# Side-chain substitutions in a minibinder against a bacterial peroxiredoxin

The target is a bacterial peroxiredoxin.

Target sequence: MRKKKIIDGNKVSLQGIIVPADWDHKGNVVAYTLSTFDEKEYRIDPESENPSVVKFIGEKVFINGILIKKEHKSYLFVDTIWSF

Starting binder: MSAIERLRERILRLRTAPQEALRRGPERAVRTAERLARAARRVARESGPEWARIFVRTLRRLLPFLRRVARRARAAQ

All structures and binding outcomes here are computed predictions, not laboratory measurements.

## 1. Arg8Ile, Ile54Met and Arg57Lys

Arg8Ile, Ile54Met and Arg57Lys on the binder: predicted binding falls sharply against the reference, meaning the best design so far, here the starting binder.

In the reference, Arg8 in helix 1 forms a salt bridge with target Glu59 and hydrogen bonds to the nearby target backbone, which isoleucine's side chain cannot do. In helix 4, Ile54 rests against target Ile17, Ser35 and Phe37, while Arg57 hydrogen-bonds to target Ser35 and pairs with Glu41. The mutant cannot be placed reliably on the target, and the loss cannot be assigned to any one substitution.

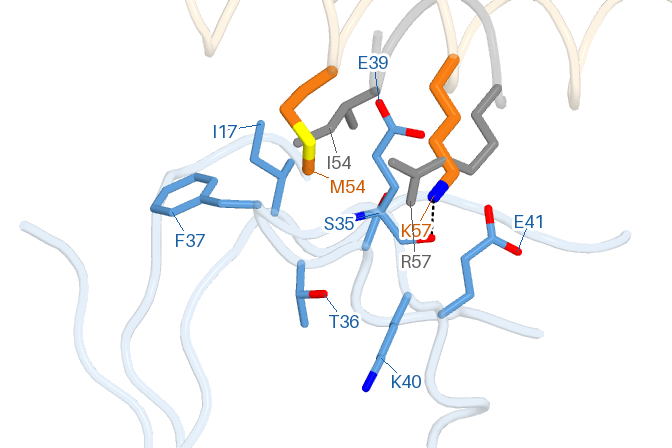
Ile54Met and Arg57Lys near target Ile17, Ser35, Phe37 and Glu41, with old side chains in gray, new ones in orange and target residues in blue. These views use one predicted model apiece and draw its polar contacts as dashes; the description keeps to bonds found in a majority of the models.

## 2. Ile11Phe, Leu12Phe and Glu50Asn

Against the reference, Ile11Phe, Leu12Phe and Glu50Asn are predicted to leave a poorer binder.

In helix 1, Ile11 and Leu12 lie against target Gly58 and Ile57, respectively. Glu50, in a binder loop, touches target Phe37. The mutant's binding position is uncertain. Aromatic rings may be awkward against this target loop, but the lost charge at position 50 could also matter.

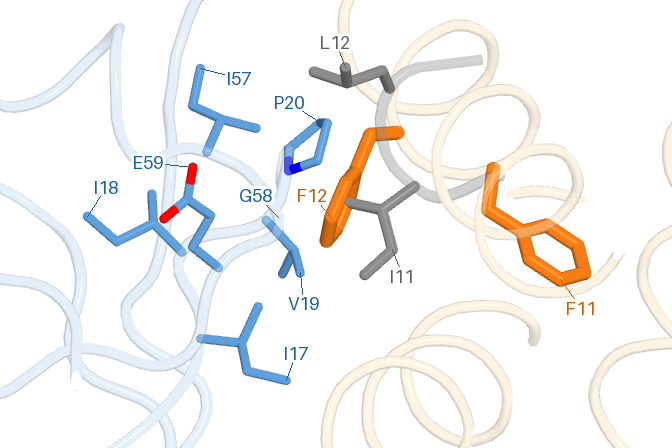
Ile11Phe and Leu12Phe, laid onto the reference pose, near target Val19, Ile57 and Gly58.

## 3. Leu14Phe, Gln19Asn and Leu22Asn

The predicted verdict on Leu14Phe, Gln19Asn and Leu22Asn is greatly reduced binding.

Leu14 in helix 1 hydrogen-bonds through its backbone to target Trp23. In helix 2, Gln19 and Leu22 meet the target loop running from Lys26 to Asn28. Phenylalanine adds bulk, and asparagine at 22 removes a nonpolar surface. Either could hurt, but no dependable complex emerges to show how.

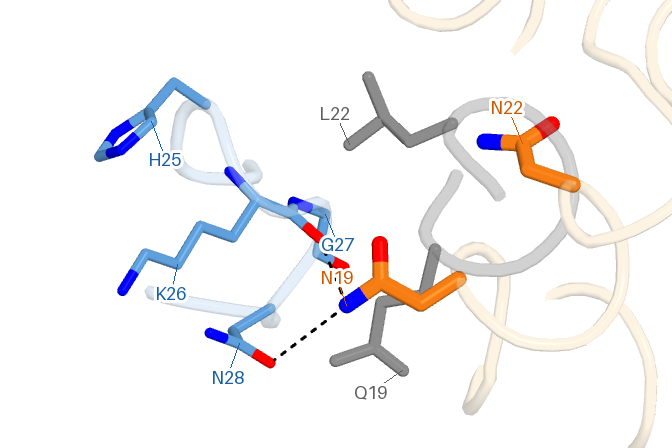
Gln19Asn and Leu22Asn beside target Lys26, Gly27 and Asn28.

## 4. Leu12Phe

Against the target, Leu12Phe makes for a worse binder in the prediction.

This isolates a substitution from mutant 2 and shows that it is enough to do harm. Leucine touches target Ile57, whereas phenylalanine leaves the binder without a well-defined position. Both are hydrophobic, so shape is the likelier problem: a broad, rigid ring may not fit here.

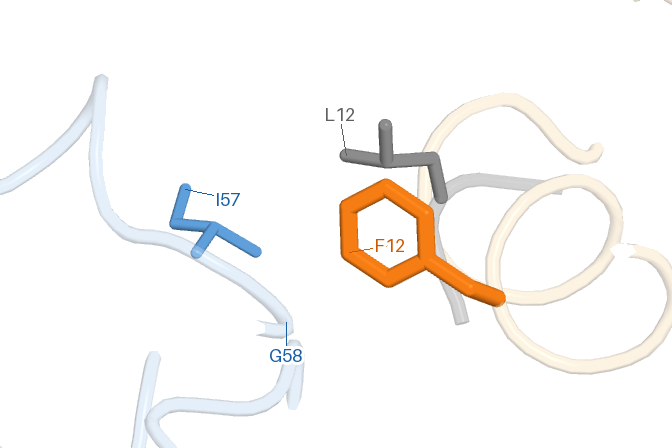
Leu12Phe beside target Ile57 and Gly58.

## 5. Leu14Trp, Ile54Val and Thr58Arg

Leu14Trp, Ile54Val and Thr58Arg on the binder: modelled binding is far below the reference.

Tryptophan adds a large ring near target Trp23, and valine shortens the side chain facing target Ile17 and Phe37. Arginine puts a long, charged group where the compact Thr58 of helix 4 meets target Val19 and Pro20. Each could disturb the nonpolar fit, though the predicted complex is too uncertain to say which does.

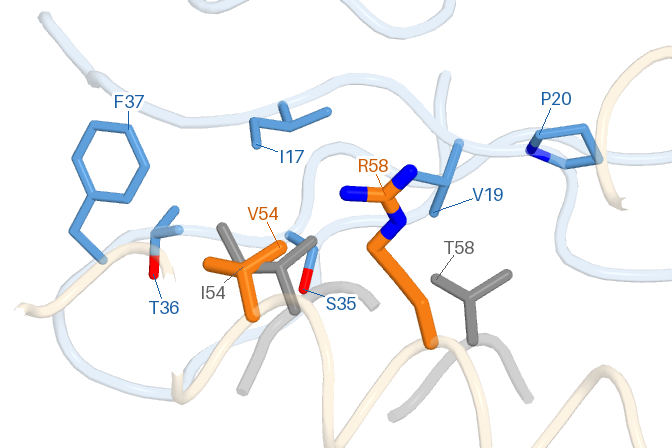
Ile54Val and Thr58Arg near target Ile17, Val19, Pro20 and Phe37.

## 6. Arg57Asp

Against the reference, Arg57Asp is predicted to leave binding about unchanged, and it is not kept.

Arginine's hydrogen bonds and its salt bridge to target Glu41 disappear, and aspartate only grazes target Ser35. Elsewhere, binder Arg15 gains target Pro20, while binder Ile11 and Leu14 lose their contacts with target Gly58 and Trp23. Since even charge reversal is tolerated, Arg57's polar network seems to contribute little overall, perhaps because water competes for the same groups.

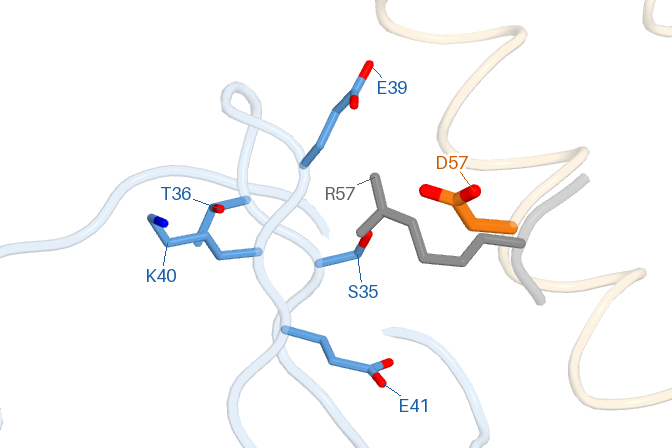
Arg57Asp near target Ser35, Glu39 and Glu41.

## 7. Leu62Gly

The computed verdict on Leu62Gly is much weaker binding.

Leu62 in helix 4 lies against the ring of target Trp23. Glycine removes that side chain entirely, and the mutant finds no convincing place on the target. The lost hydrophobic contact is a plausible cause, although glycine's flexibility may also destabilize the helix.

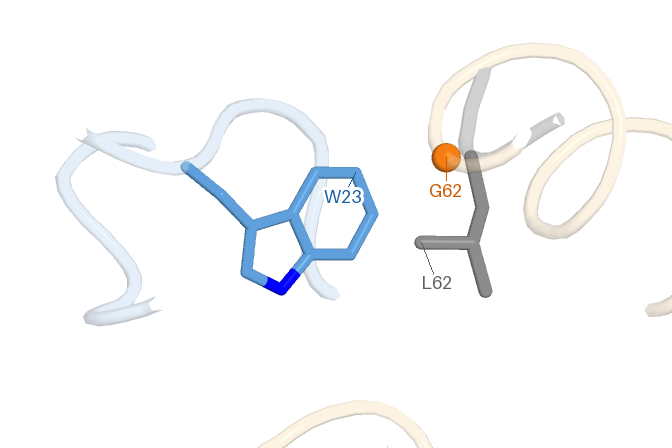
Leu62Gly beside target Trp23.

## 8. Ile11Thr

Against the target, Ile11Thr makes for a poorer predicted binder.

Ile11 covers target Gly58, whose lack of a side chain lets a partner approach the backbone closely. Threonine keeps isoleucine's branching but is smaller and carries a hydroxyl. The mutant's placement is unresolved, so it is only an inference that this spot prefers more nonpolar surface.

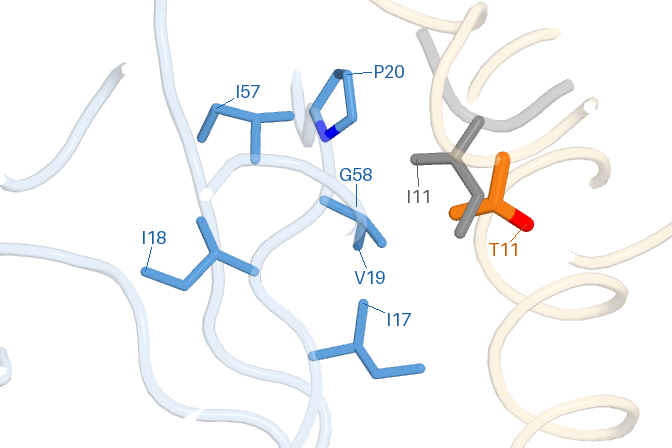
Ile11Thr near target Val19, Pro20, Ile57 and Gly58.

## 9. Gln19Asn

Gln19Asn on the binder: predicted binding is about level with the reference, which stays in place.

Glutamine touches target Gly27 and hydrogen-bonds to Asn28. The shorter asparagine keeps the first contact and bonds to the backbone of target Lys26 instead, apparently an even trade. The loss in mutant 3 therefore probably involves Leu14Phe, Leu22Asn or the combination.

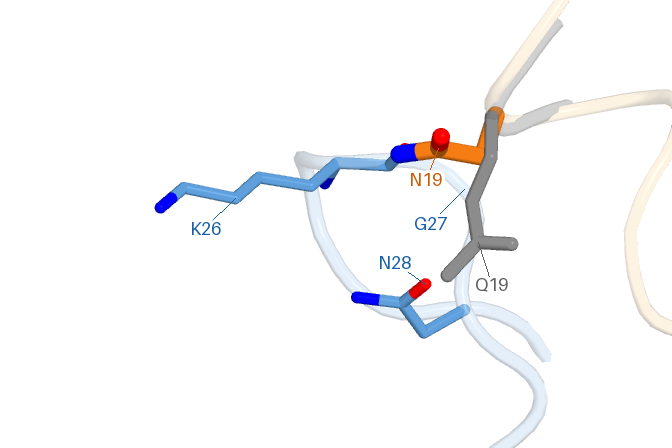
Gln19Asn beside target Lys26, Gly27 and Asn28.

## 10. Gln19Leu, Leu22Asn and Thr58His

Against the reference, Gln19Leu, Leu22Asn and Thr58His are expected to leave a weaker binder.

Leucine at 19 cannot hydrogen-bond to target Asn28, and asparagine at 22 offers less nonpolar surface to target Lys26. Histidine brings a polar ring toward target Val19 and Pro20. No trustworthy complex is obtained. As in mutant 5, a larger residue at 58 accompanies a loss, but it is not tested alone.

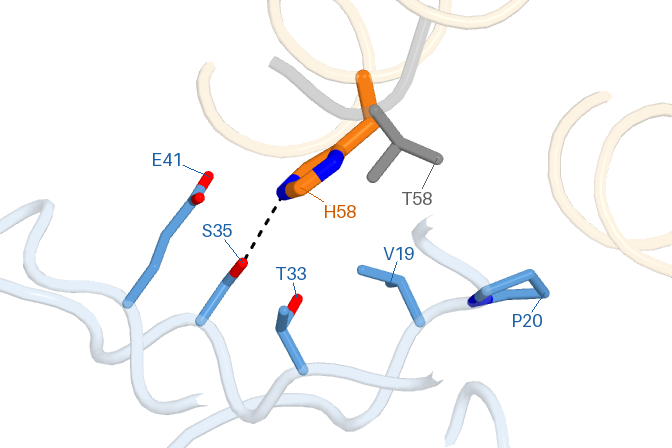
Thr58His near target Val19, Pro20, Thr33 and Ser35.

## 11. Ile54Leu

The modelled verdict on Ile54Leu is reduced binding.

Isoleucine sits against target Ile17, Ser35 and Phe37, while the leucine mutant has no clear binding position. These side chains are isomers, differing in where they branch. The result suggests that this patch selects for shape as well as hydrophobicity.

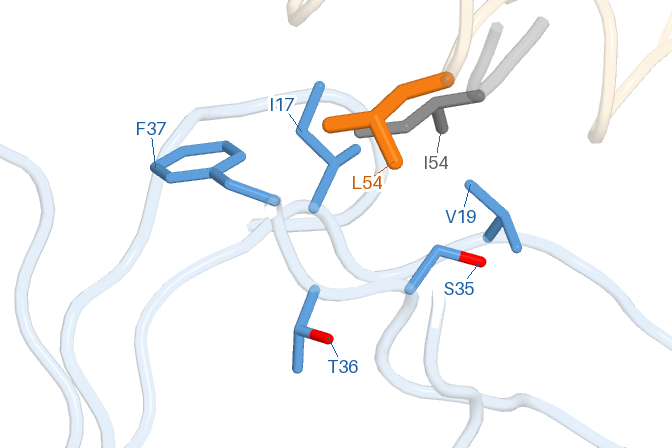
Ile54Leu near target Ile17, Val19, Ser35 and Phe37.

## 12. Phe65Val

Against the target, Phe65Val makes for a much better predicted binder, and it becomes the reference.

Phe65 in helix 4 lies against target Gly27, whereas valine meets target Trp23. Elsewhere, binder Arg15 gains contact with target Pro20 and a hydrogen bond from its own backbone to Trp23. Binder Arg72 reaches target His25, and binder Leu12 loses target Ile57. The smaller side chain may let the binder settle more snugly around the tryptophan.

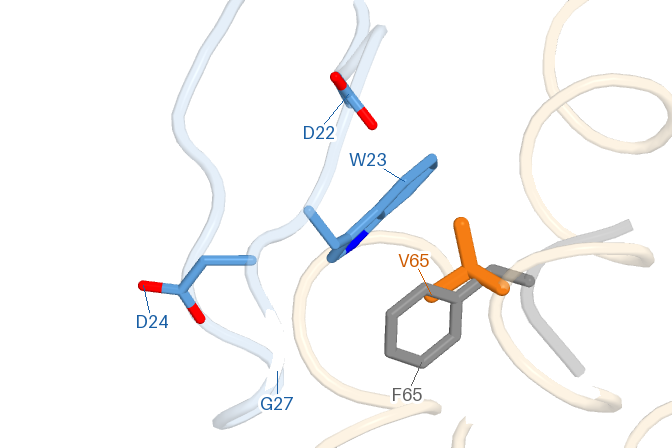
Phe65Val beside target Trp23, Asp24 and Gly27.

## 13. Arg15Met, Gln19Asp and Phe55Tyr

Arg15Met, Gln19Asp and Phe55Tyr on the binder: predicted binding rises far above the reference. All are carried forward with Val65 as the new reference.

Met15 in helix 1 keeps arginine's contact with target Pro20 and the backbone bond to Trp23, but loses Val29. Asp19 only brushes target Lys26 and Gly27, giving up the bond to Asn28. In helix 4, Phe55 has no consistent target contact, whereas Tyr55 meets target Val19 and hydrogen-bonds to the Gly58 backbone.

Elsewhere, binder Glu50 gains a salt bridge to target Lys60, and binder Leu12 and Thr16 reach target Gly58 and Pro20, respectively. Binder Arg8 loses its bonds to the target backbone. This mutant alone cannot apportion the credit.

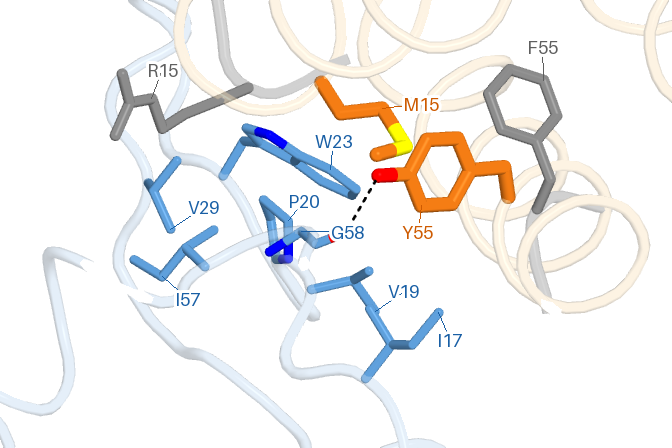
Arg15Met and Phe55Tyr near target Val19, Pro20, Trp23 and Gly58.

## 14. Met15Arg

Against the reference, Met15Arg is predicted to leave a far poorer binder.

Restoring arginine leaves the complex ill-defined, which shows that Met15 matters in this design. Its flexible, uncharged side chain probably suits target Pro20 better than a charge that needs water or a partner. Earlier references do accommodate Arg15, so the size of the penalty may depend on the surrounding substitutions.

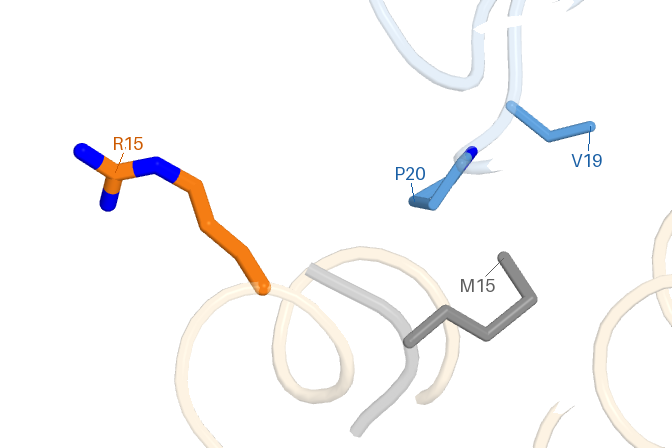
Met15Arg, laid onto the reference pose, beside target Val19 and Pro20.

## 15. Tyr55Phe

The predicted verdict on Tyr55Phe is essentially unchanged binding, so the reference keeps tyrosine.

Removing the hydroxyl removes the hydrogen bond to target Gly58, but the ring still meets target Val19. That bond appears dispensable. Together, the reversions point to Met15 rather than Tyr55 as a source of the gain in mutant 13, with Asp19 untested alone.

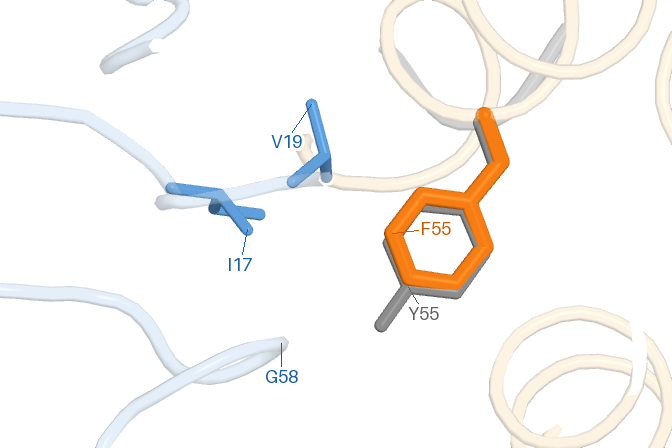
Tyr55Phe near target Ile17, Val19 and Gly58.

## 16. Arg57Lys

Against the target, Arg57Lys makes for about the same binder in the model, and it is not adopted.

Lysine preserves the salt bridge to target Glu41, and binder Leu12 regains contact with target Ile57. As with aspartate in mutant 6, position 57 looks tolerant. That casts suspicion on the other substitutions in mutant 1, although the background differs.

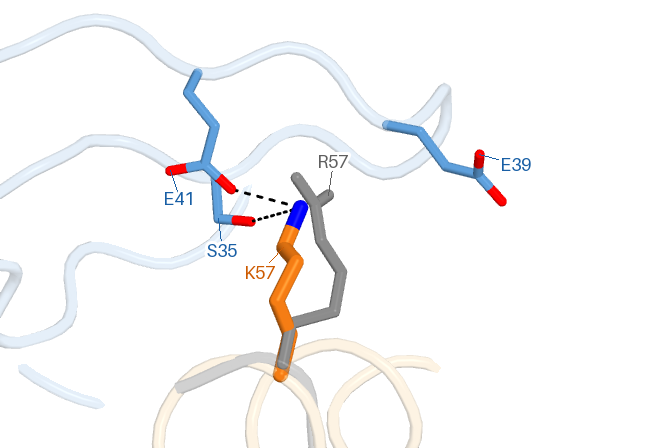
Arg57Lys near target Ser35, Glu39 and Glu41.

## 17. Ile54Leu, Arg57Ile and Thr58Met

Ile54Leu, Arg57Ile and Thr58Met on the binder: computed binding drops steeply from the reference.

Ile54 spans target Ile17, Val19, Ser35 and Phe37, but leucine retains only Ile17. Isoleucine at 57 trades the salt bridge to target Glu41 for contact with Val19. Met58 keeps no stable hold on target Val19, Pro20 or Trp23, all of which threonine touches.

Binder Tyr55 also loses its contacts, and the Glu50 bridge to target Lys60 breaks. New contacts, including binder Pro49 with target Phe37, do not compensate. Helix 4 appears to be seated differently. Mutant 11 makes Ile54Leu a suspect, though the others may contribute.

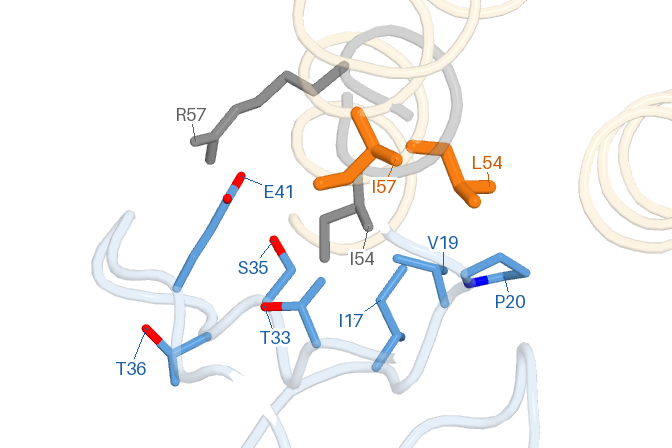
Ile54Leu and Arg57Ile near target Ile17, Val19, Ser35 and Glu41.

## 18. Leu12Arg, Arg57Leu and Leu62Val

Against the reference, Leu12Arg, Arg57Leu and Leu62Val are predicted to leave a worse binder.

Arg12 still touches target Gly58, and Val62 still touches target Trp23, but Leu57 forms no lasting contact in place of the salt bridge. Binder Thr58 loses target Pro20, and binder Tyr55 shifts from target Val19 to Gly58. Binder Met15 and Thr16 gain target Val19 and Ile57, respectively. A looser central fit is possible, but these contacts do not single out a cause.

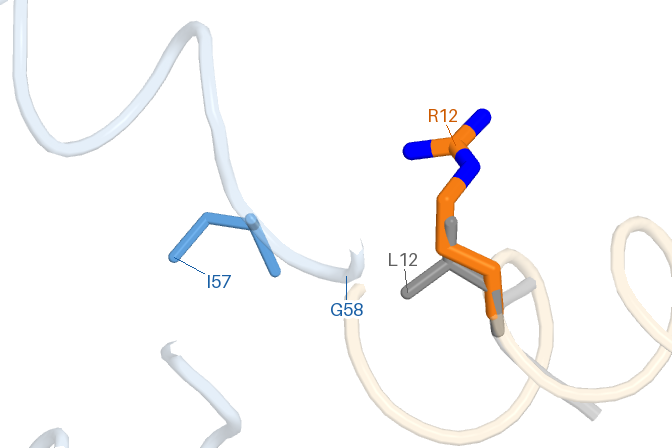
Leu12Arg beside target Ile57 and Gly58.

## The final design

The best design overall is mutant 13, carrying Arg15Met, Gln19Asp, Phe55Tyr and Phe65Val. It is predicted to bind far better than the starting binder, with a confidently modelled interface.

Final binder: MSAIERLRERILRLMTAPDEALRRGPERAVRTAERLARAARRVARESGPEWARIYVRTLRRLLPVLRRVARRARAAQ

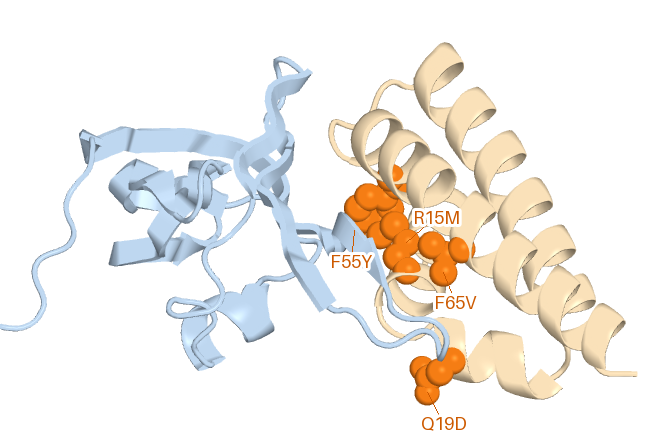
The whole final complex, with the target in pale blue, the binder in pale orange and side chains that differ from the start as orange spheres.

## What this target wants from a binder

The predictions favor a close, largely nonpolar fit over target Ile17, Val19, Pro20, Trp23 and Phe37. On the binder, that means isoleucine at 54, methionine at 15 against target Pro20, and leucine at 62 with a small valine at 65 against target Trp23. A compact threonine at 58 also looks suitable, although larger residues appear only alongside other substitutions.

The polar contacts that are tested matter less. Binder position 57 accepts lysine or aspartate, 19 accepts asparagine, and 55 accepts either tyrosine or phenylalanine, each in the background tried. Salt bridges to target Glu39, Glu41 and Lys60 accompany the final fit, but none is shown to be essential.

The predictions disfavor threonine at binder position 11, phenylalanine at 12 or 65, leucine at 54, glycine at 62 and, in the final background, arginine at 15. On this surface, they reward a side chain's size and shape more clearly than an extra hydrogen bond.